The target is a HigA family addiction module antidote protein from a Gammaproteobacteria bacterium: MKNKLNPVHPGEILKEELRERGLSATALAQSLDLPVHLITSILSKQTQITLETAILLSQFFHTSPHFWLNLQESWRIRQAENRLNLSRSIDFDL

The starting design is an 85-residue minibinder: SFEALFEAVEEIAEELDPEEAEEAIQELHELMNEMFLDEFQEALEELAEGGGASEEGEREYWKKLRRFLYEFDRAFQEAIRELRQ

Co-folded model of the target and the binder:
Amino acid sequence: MKNKLNPVHPGEILKEELRERGLSATALAQSLDLPVHLITSILSKQTQITLETAILLSQFFHTSPHFWLNLQESWRIRQAENRLNLSRSIDFDL
Amino acid sequence: SFEALFEAVEEIAEELDPEEAEEAIQELHELMNEMFLDEFQEALEELAEGGGASEEGEREYWKKLRRFLYEFDRAFQEAIRELRQ
């Protein structure tokens, strides 16, 4: 599926962050005091990032929480539009 | 451009009291969310045209996208910092 707005799950960006820093999912989870399975399910795009997790990630990676929340929201909107059979970037005036 | 945004925010911030600054931050937040959706879509299209079919191309795509997101986030944080001064 290809359209003008093809959202990226925040887990894909988190994966690149870990790769750039040479960090494992386990090391990140330990640093954030979060369960490892939470981190790995985010990385595999199985779980959404919560507000609490976005704040912890923002503190660790020195971003705003909006960095993670904007990615999550863009992905959520696109998933909802797909369920409703809509093409936002094509059918709506921007 | 982010430079134009910084200059505009800096000029406005000098004239606002704290309550006006918080209102401006809310408006900036909504504007930045809208800009994120548009700029992000354009970035995805440009990076996809540059290649993304090979492993090397896909990795380069993610590195460039990561850099764009960090630059966008930094601009957003700087604008808010100016409004709260």

The binder's second and third helices face the site. There the target offers a hydrophobic patch (Val8, Ile13, Phe67, Leu71), bordered by acidic Glu16, Glu17 and Glu20 and a loop carrying Thr63 and Ser64. All structures and outcomes here come from comparing computed models, with nothing measured.

Each trial mutates the parent, the best design so far. Mutated residues are the binder's, and the partners they touch are the target's.

## Trial 1

What happens with His29→Met, Phe40→Ala, Gln41→Lys and Glu45→Phe in helix 2? His29 touches His66, Phe40 covers Val8 and Leu71, Gln41 meets Lys4 and hydrogen-bonds to Asn6's backbone, and Glu45 grazes Lys4.

Result: The variant ranks worse and cannot be placed reliably. Removing Phe40's ring may uncover the hydrophobic patch, though no mutation is isolated.

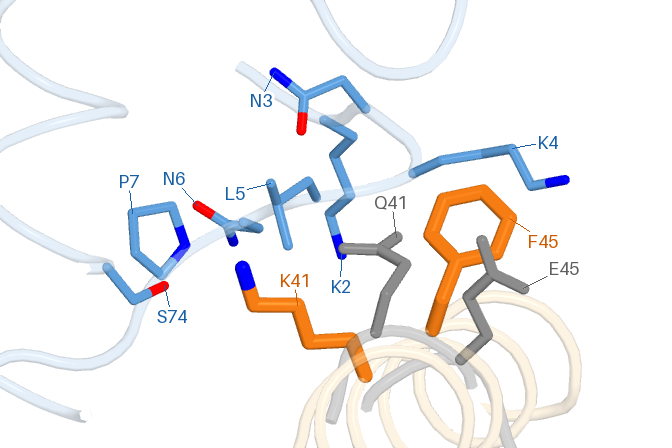
Gln41→Lys and Glu45→Phe overlaid on the parent's pose near target Lys4 and Asn6, with old side chains gray, new ones orange and target residues blue. The close-ups each come from a single predicted structure, whose polar contacts are dashed; the text follows the consensus of the predictions, so the two can differ.

## Trial 2

How do Phe36→Ala and Arg59→Lys fare? Phe36 lies against Asn70 and Leu71. Arg59, in helix 3, forms a salt bridge with Glu16 beside the like-charged Arg19.

Result: The pair is far inferior by the score, with an uncertain pose. Lysine keeps the charge, so the lost aromatic bulk is the likelier cause.

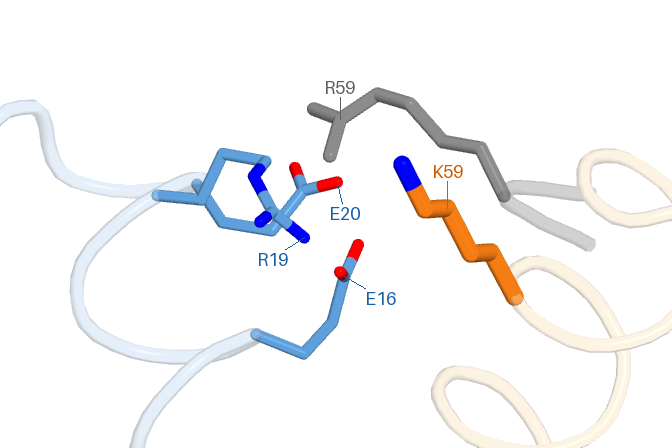
Arg59→Lys overlaid on the parent's pose near target Glu16, Arg19 and Glu20.

## Trial 3

What follows from Asn33→Met and Glu34→Phe in helix 2? Asn33 only brushes Asn70, and Glu34 has no regular partner.

Result: This design is predicted to bind far more tightly and becomes the parent. Met33 reaches Phe67, Asn70 and Leu71, while Phe34 meets Glu73, Ser74, Ile77 and Ile90. Binder Asp38 gains a salt bridge to Arg78. Together, the nonpolar side chains probably bury more hydrophobic surface.

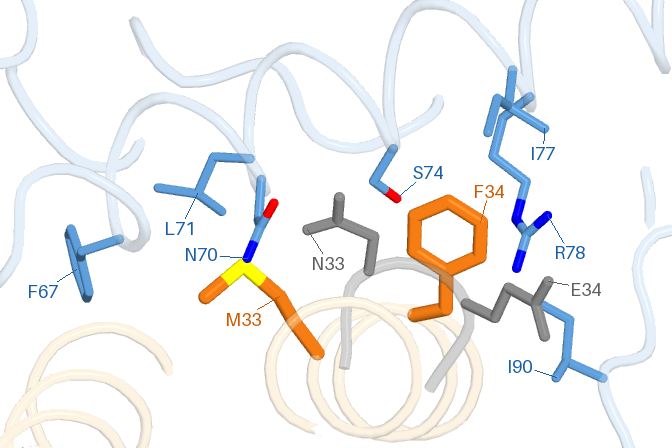
Asn33→Met and Glu34→Phe near target Phe67, Leu71 and Ile77, with the old binder overlaid on the new pose.

## Trial 4

What about Gln26→Lys, Leu37→Gln, Gln41→Phe and Glu42→Gly? Gln26 touches His66, Leu37 covers Val8 and Leu71, Gln41 rests on Pro7, and Glu42 has no lasting contact.

Result: The set ranks far worse. Gln37 trades hydrophobic packing for a hydrogen bond to Val8's backbone, while Lys26 and Phe41 only skim the target. Lost packing may matter, and glycine may loosen the helix.

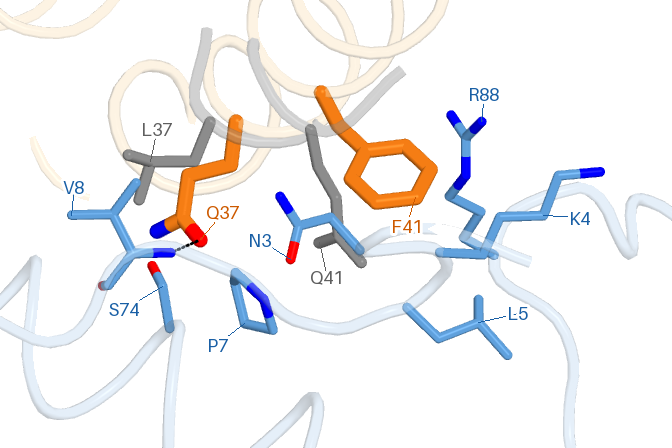
Leu37→Gln and Gln41→Phe near target Leu5, Pro7 and Val8.

## Trial 5

How do Gln41→Met and Tyr70→Val compare with the parent? Gln41 touches Pro7. Tyr70, in helix 3, hydrogen-bonds to Glu17 and leans on Thr63 and Phe67.

Result: They are predicted to bind more weakly. Met41 reaches Leu5 and Val8, but Val70 keeps only Phe67, and binder His29 loses its contacts. Which mutation is responsible remains unclear.

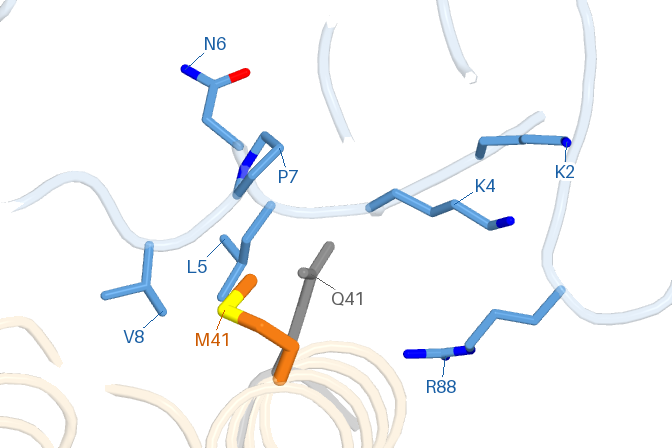
Gln41→Met near target Leu5, Pro7 and Val8.

## Trial 6

What if Tyr70→Val comes with Glu23→Arg, Glu30→Lys and Leu44→Met? Tyr70 again engages Glu17, Thr63 and Phe67, and Glu30 touches Asn70. Glu23 and Leu44 make no persistent contact.

Result: The combination ranks better and is the new parent. Lys30 still touches Asn70, Val70 retains only Phe67, and Arg23 and Met44 stay free. These contacts do not explain the gain, though a less negative binder might suit the site's acidic border.

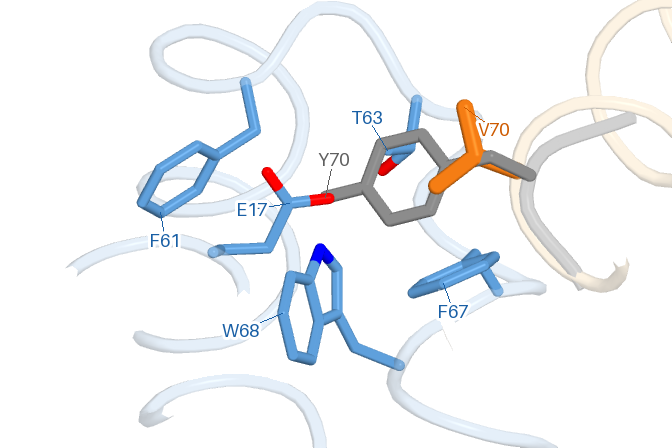
Tyr70→Val near target Glu17, Thr63 and Phe67.

## Trial 7

What do Met33→Trp, Phe36→Leu, Glu39→Thr and Glu45→Gln do? Met33 sits against Phe67, Asn70 and Leu71, and Phe36 currently lacks a stable partner. Glu39 grazes Phe92, and Glu45 touches Leu5.

Result: They are predicted to be strongly deleterious. Trp33 keeps methionine's partners, Leu36 and Thr39 have none, and Gln45 contacts little. The rigid indole may fit poorly, or Phe36 may support the binder's fold.

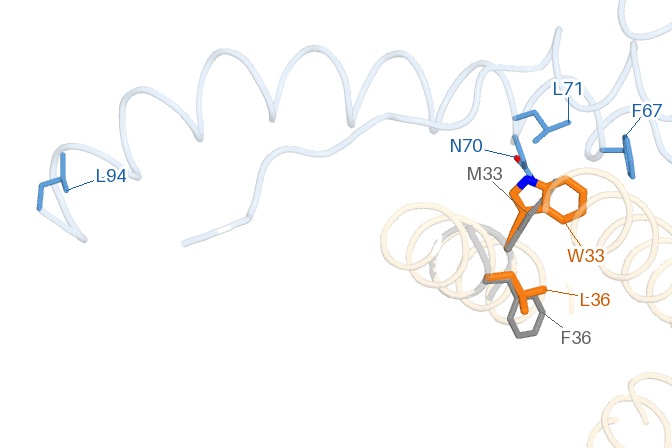
Met33→Trp and Phe36→Leu near target Phe67, Asn70 and Leu71.

## Trial 8

What comes of Leu31→Tyr, Glu42→Pro, Lys63→Met and Leu65→Gln? Leu31 brushes Phe92, Glu42 now pairs with Arg88, Lys63 grazes Glu16 and Glu20, and Leu65 contacts Val8 and Ile13.

Result: The variant ranks far worse. None of the new side chains holds the target firmly. Proline probably disrupts helix 2, and polar Gln65 is a poor match for the hydrophobic patch.

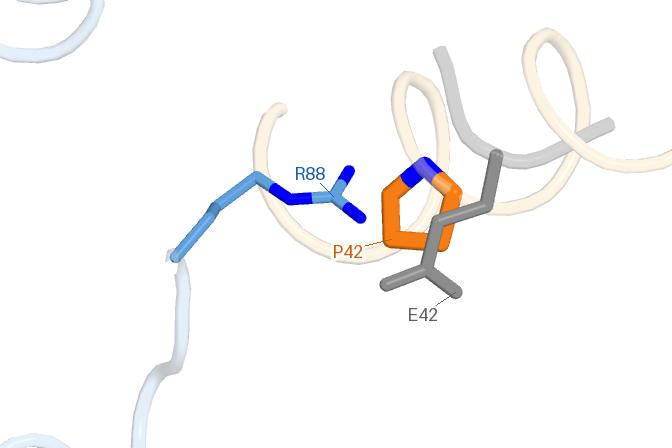
Glu42→Pro near target Arg88.

## Trial 9

What does Glu39→Gln do alone? The glutamate only just reaches Phe92.

Result: It is predicted to be neutral, and the parent stays. Gln39 has no consistent partner, and binder Asp38 loses its bridge to Arg88. Neither contact appears essential.

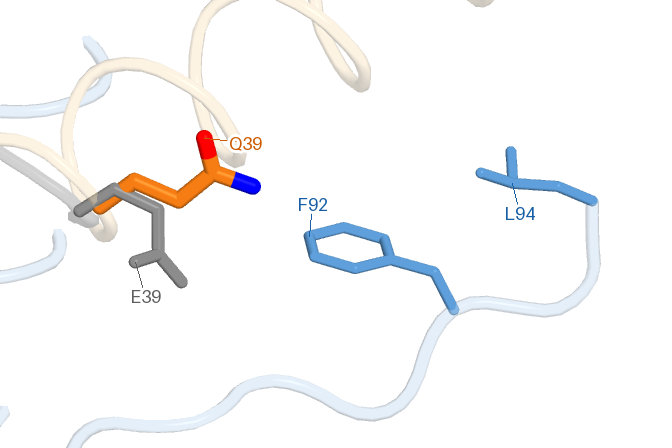
Glu39→Gln near target Phe92 and Leu94.

## Trial 10

How do Leu37→Ile, Gln41→Asn, Glu45→Met and Gln77→Met fare? Leu37 spans Val8 and Leu71. Gln41 touches Leu5 and Pro7 and hydrogen-bonds to Arg88, Glu45 meets Leu5, and Gln77 meets Ser64.

Result: This set is inferior by the score. Ile37 loses Leu71 and Asn41 keeps only Leu5, while Met45 holds Leu5 and Met77 adds Thr63. Reduced reach at 37 and 41 may outweigh that addition.

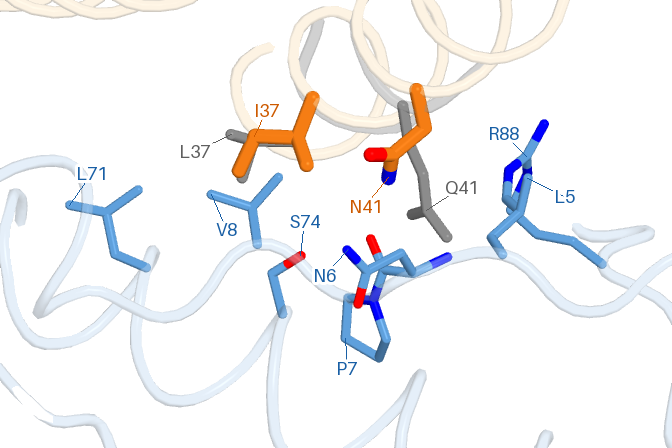
Leu37→Ile and Gln41→Asn near target Val8, Leu71 and Arg88.

## Trial 11

What is the effect of Ala75→Leu in helix 3? The alanine does not engage the target.

Result: The design ranks about the same and is not carried forward. Leucine finds no partner either, suggesting that this position lies outside the interface.

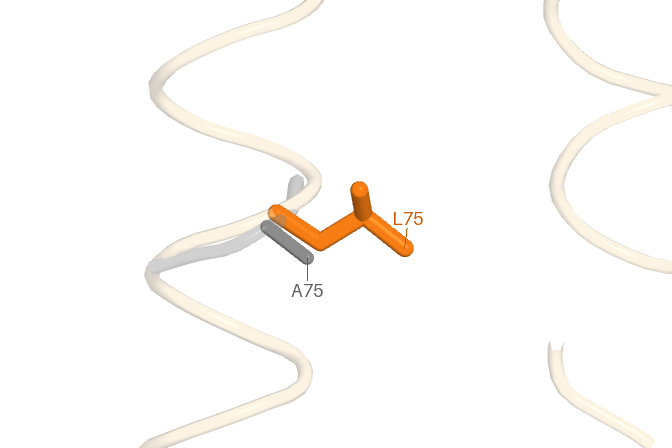
Ala75→Leu, with no target residue near enough to draw.

## Trial 12

What happens with Leu69→Gln? This helix 3 leucine nestles against Ile13 and Phe67.

Result: The mutant is predicted to bind far worse, and its placement becomes unreliable. Glutamine is similar in size, so the likely penalty is burying a polar amide against hydrophobic residues.

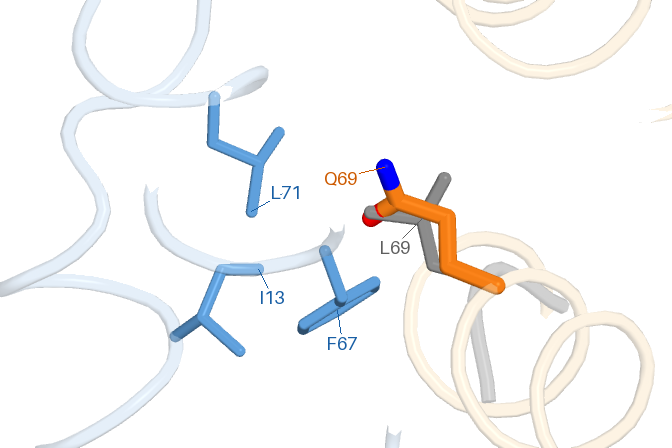
Leu69→Gln near target Ile13, Phe67 and Leu71.

## Trial 13

What about Asp38→Leu with Lys63→Leu? Asp38 forms salt bridges with Arg78 and Arg88, while Lys63 lightly touches Glu16 and Glu20.

Result: The pair ranks worse. Leu38 merely brushes Arg78, and Leu63 rests on Glu20. Both remove a charge near opposite charges, which plausibly accounts for the decline.

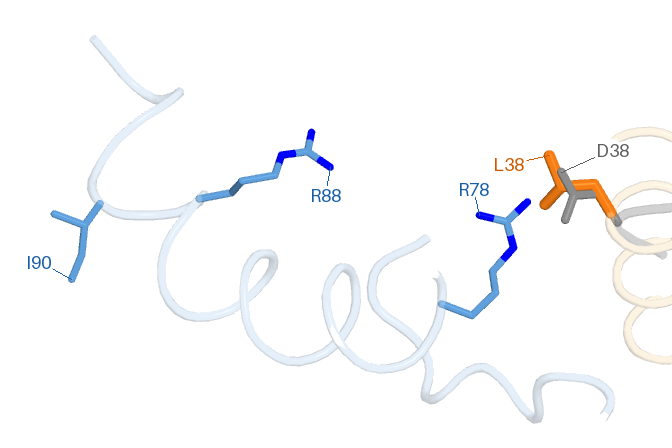
Asp38→Leu near target Arg78, Arg88 and Ile90.

## Trial 14

How does Leu37→Met perform alone? Leucine bridges Val8 and Leu71.

Result: It is predicted to bind more weakly. Met37 keeps both partners and adds Ser74, but binder Leu69 loses Ile13. Leucine's shape seems to matter more than extra reach.

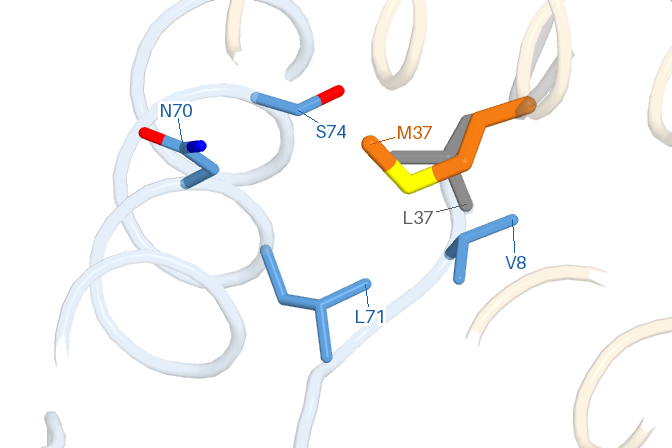
Leu37→Met near target Val8, Leu71 and Ser74.

## Trial 15

What follows from Phe34→Lys, Glu39→Asp, Glu45→Phe and Leu69→Pro? Phe34 covers Asn70, Glu73, Ser74 and Ile77, Glu39 skims Phe92, Glu45 touches Leu5, and Leu69 meets Ile13 and Phe67.

Result: The variant is far inferior by the score, with no dependable pose. Two hydrophobic anchors are replaced at once, and proline probably distorts helix 3.

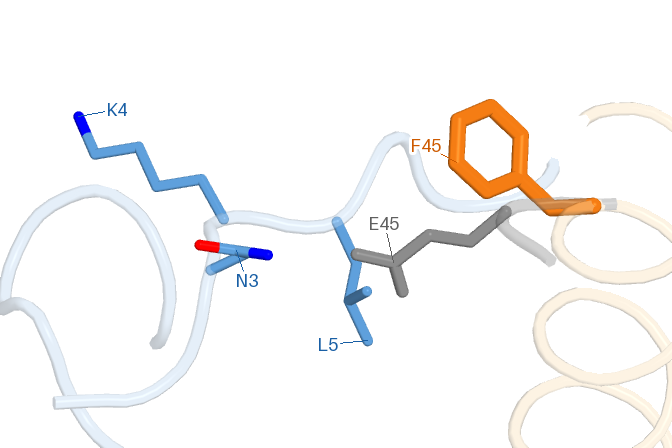
Glu45→Phe overlaid on the parent's pose near target Asn3, Lys4 and Leu5.

## Trial 16

What does Val70→Arg do? The valine touches only Phe67.

Result: It is predicted to be beneficial and gives the new parent. Arg70 lies along Thr63 and Phe67, forms a salt bridge with Glu17 and hydrogen-bonds to Phe61's backbone. Binder His29 also regains His66 and Asn70. These gains apparently outweigh repulsion from target Arg21 and some packing lost elsewhere.

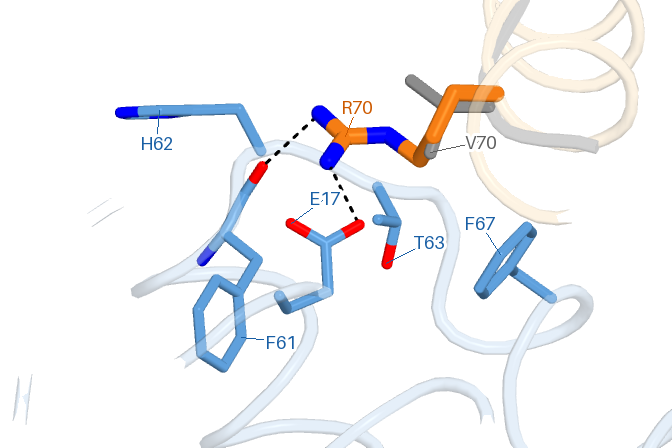
Val70→Arg near target Glu17, Phe61, Thr63 and Phe67.

## Trial 17

How do Arg59→Gln and Leu69→His fare? Arg59 lies against the like-charged Arg19, and Leu69 against Phe67.

Result: The pair ranks far worse, although both new residues keep those partners. Any relief from repulsion is probably outweighed by a polar ring at 69, consistent with Leu69→Gln.

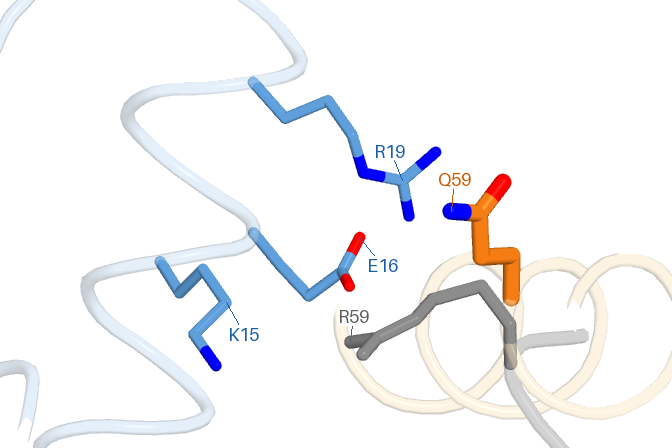
Arg59→Gln near target Lys15, Glu16 and Arg19.

## The overall best

The design from trial 16 ranks far better than the start, and its modelled interface is confident. It carries Glu23→Arg, Glu30→Lys, Asn33→Met, Glu34→Phe, Leu44→Met and Tyr70→Arg (by way of valine).

Its sequence is: SFEALFEAVEEIAEELDPEEAERAIQELHKLMMFMFLDEFQEAMEELAEGGGASEEGEREYWKKLRRFLREFDRAFQEAIRELRQ

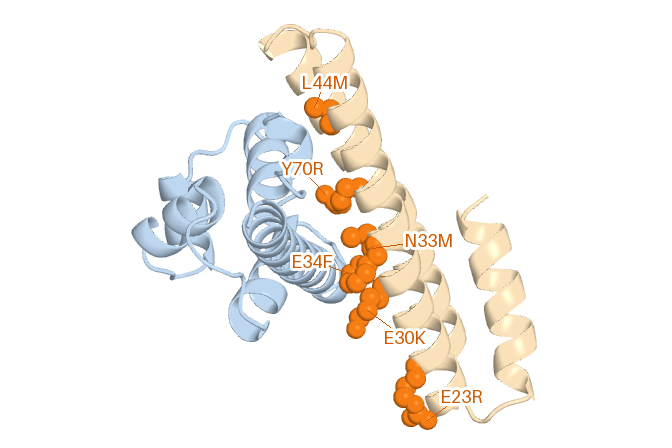
The final complex, with the target pale blue, the binder pale orange and side chains that differ from the start as orange spheres.

## What the target wants

The predictions favor a hydrophobic center: binder Leu37 on target Val8 and Leu71, and Leu69 on Phe67, both supported by single mutations. Met33 and Phe34, favored as a pair, extend the packing over Leu71 and Ile77. Binder Phe40, Trp62 and Leu65 cover Val8 and Ile13, though their individual contributions are untested.

At the rim, the models favor complementary charges and hydrogen bonds. Binder Arg70, the best-supported example, joins Arg66 in pairing with target Glu17. Binder Asp38 pairs with Arg78, and Asp73 hydrogen-bonds to Ser64. Binder positions 39 and 75 tolerate the single changes tried.

The predictions disfavor polar residues at binder position 69 and even methionine at 37. With less certainty, because the mutations come in groups, they also argue against helix prolines, smaller residues at 36 or 40, and replacing Asp38 or Gln41.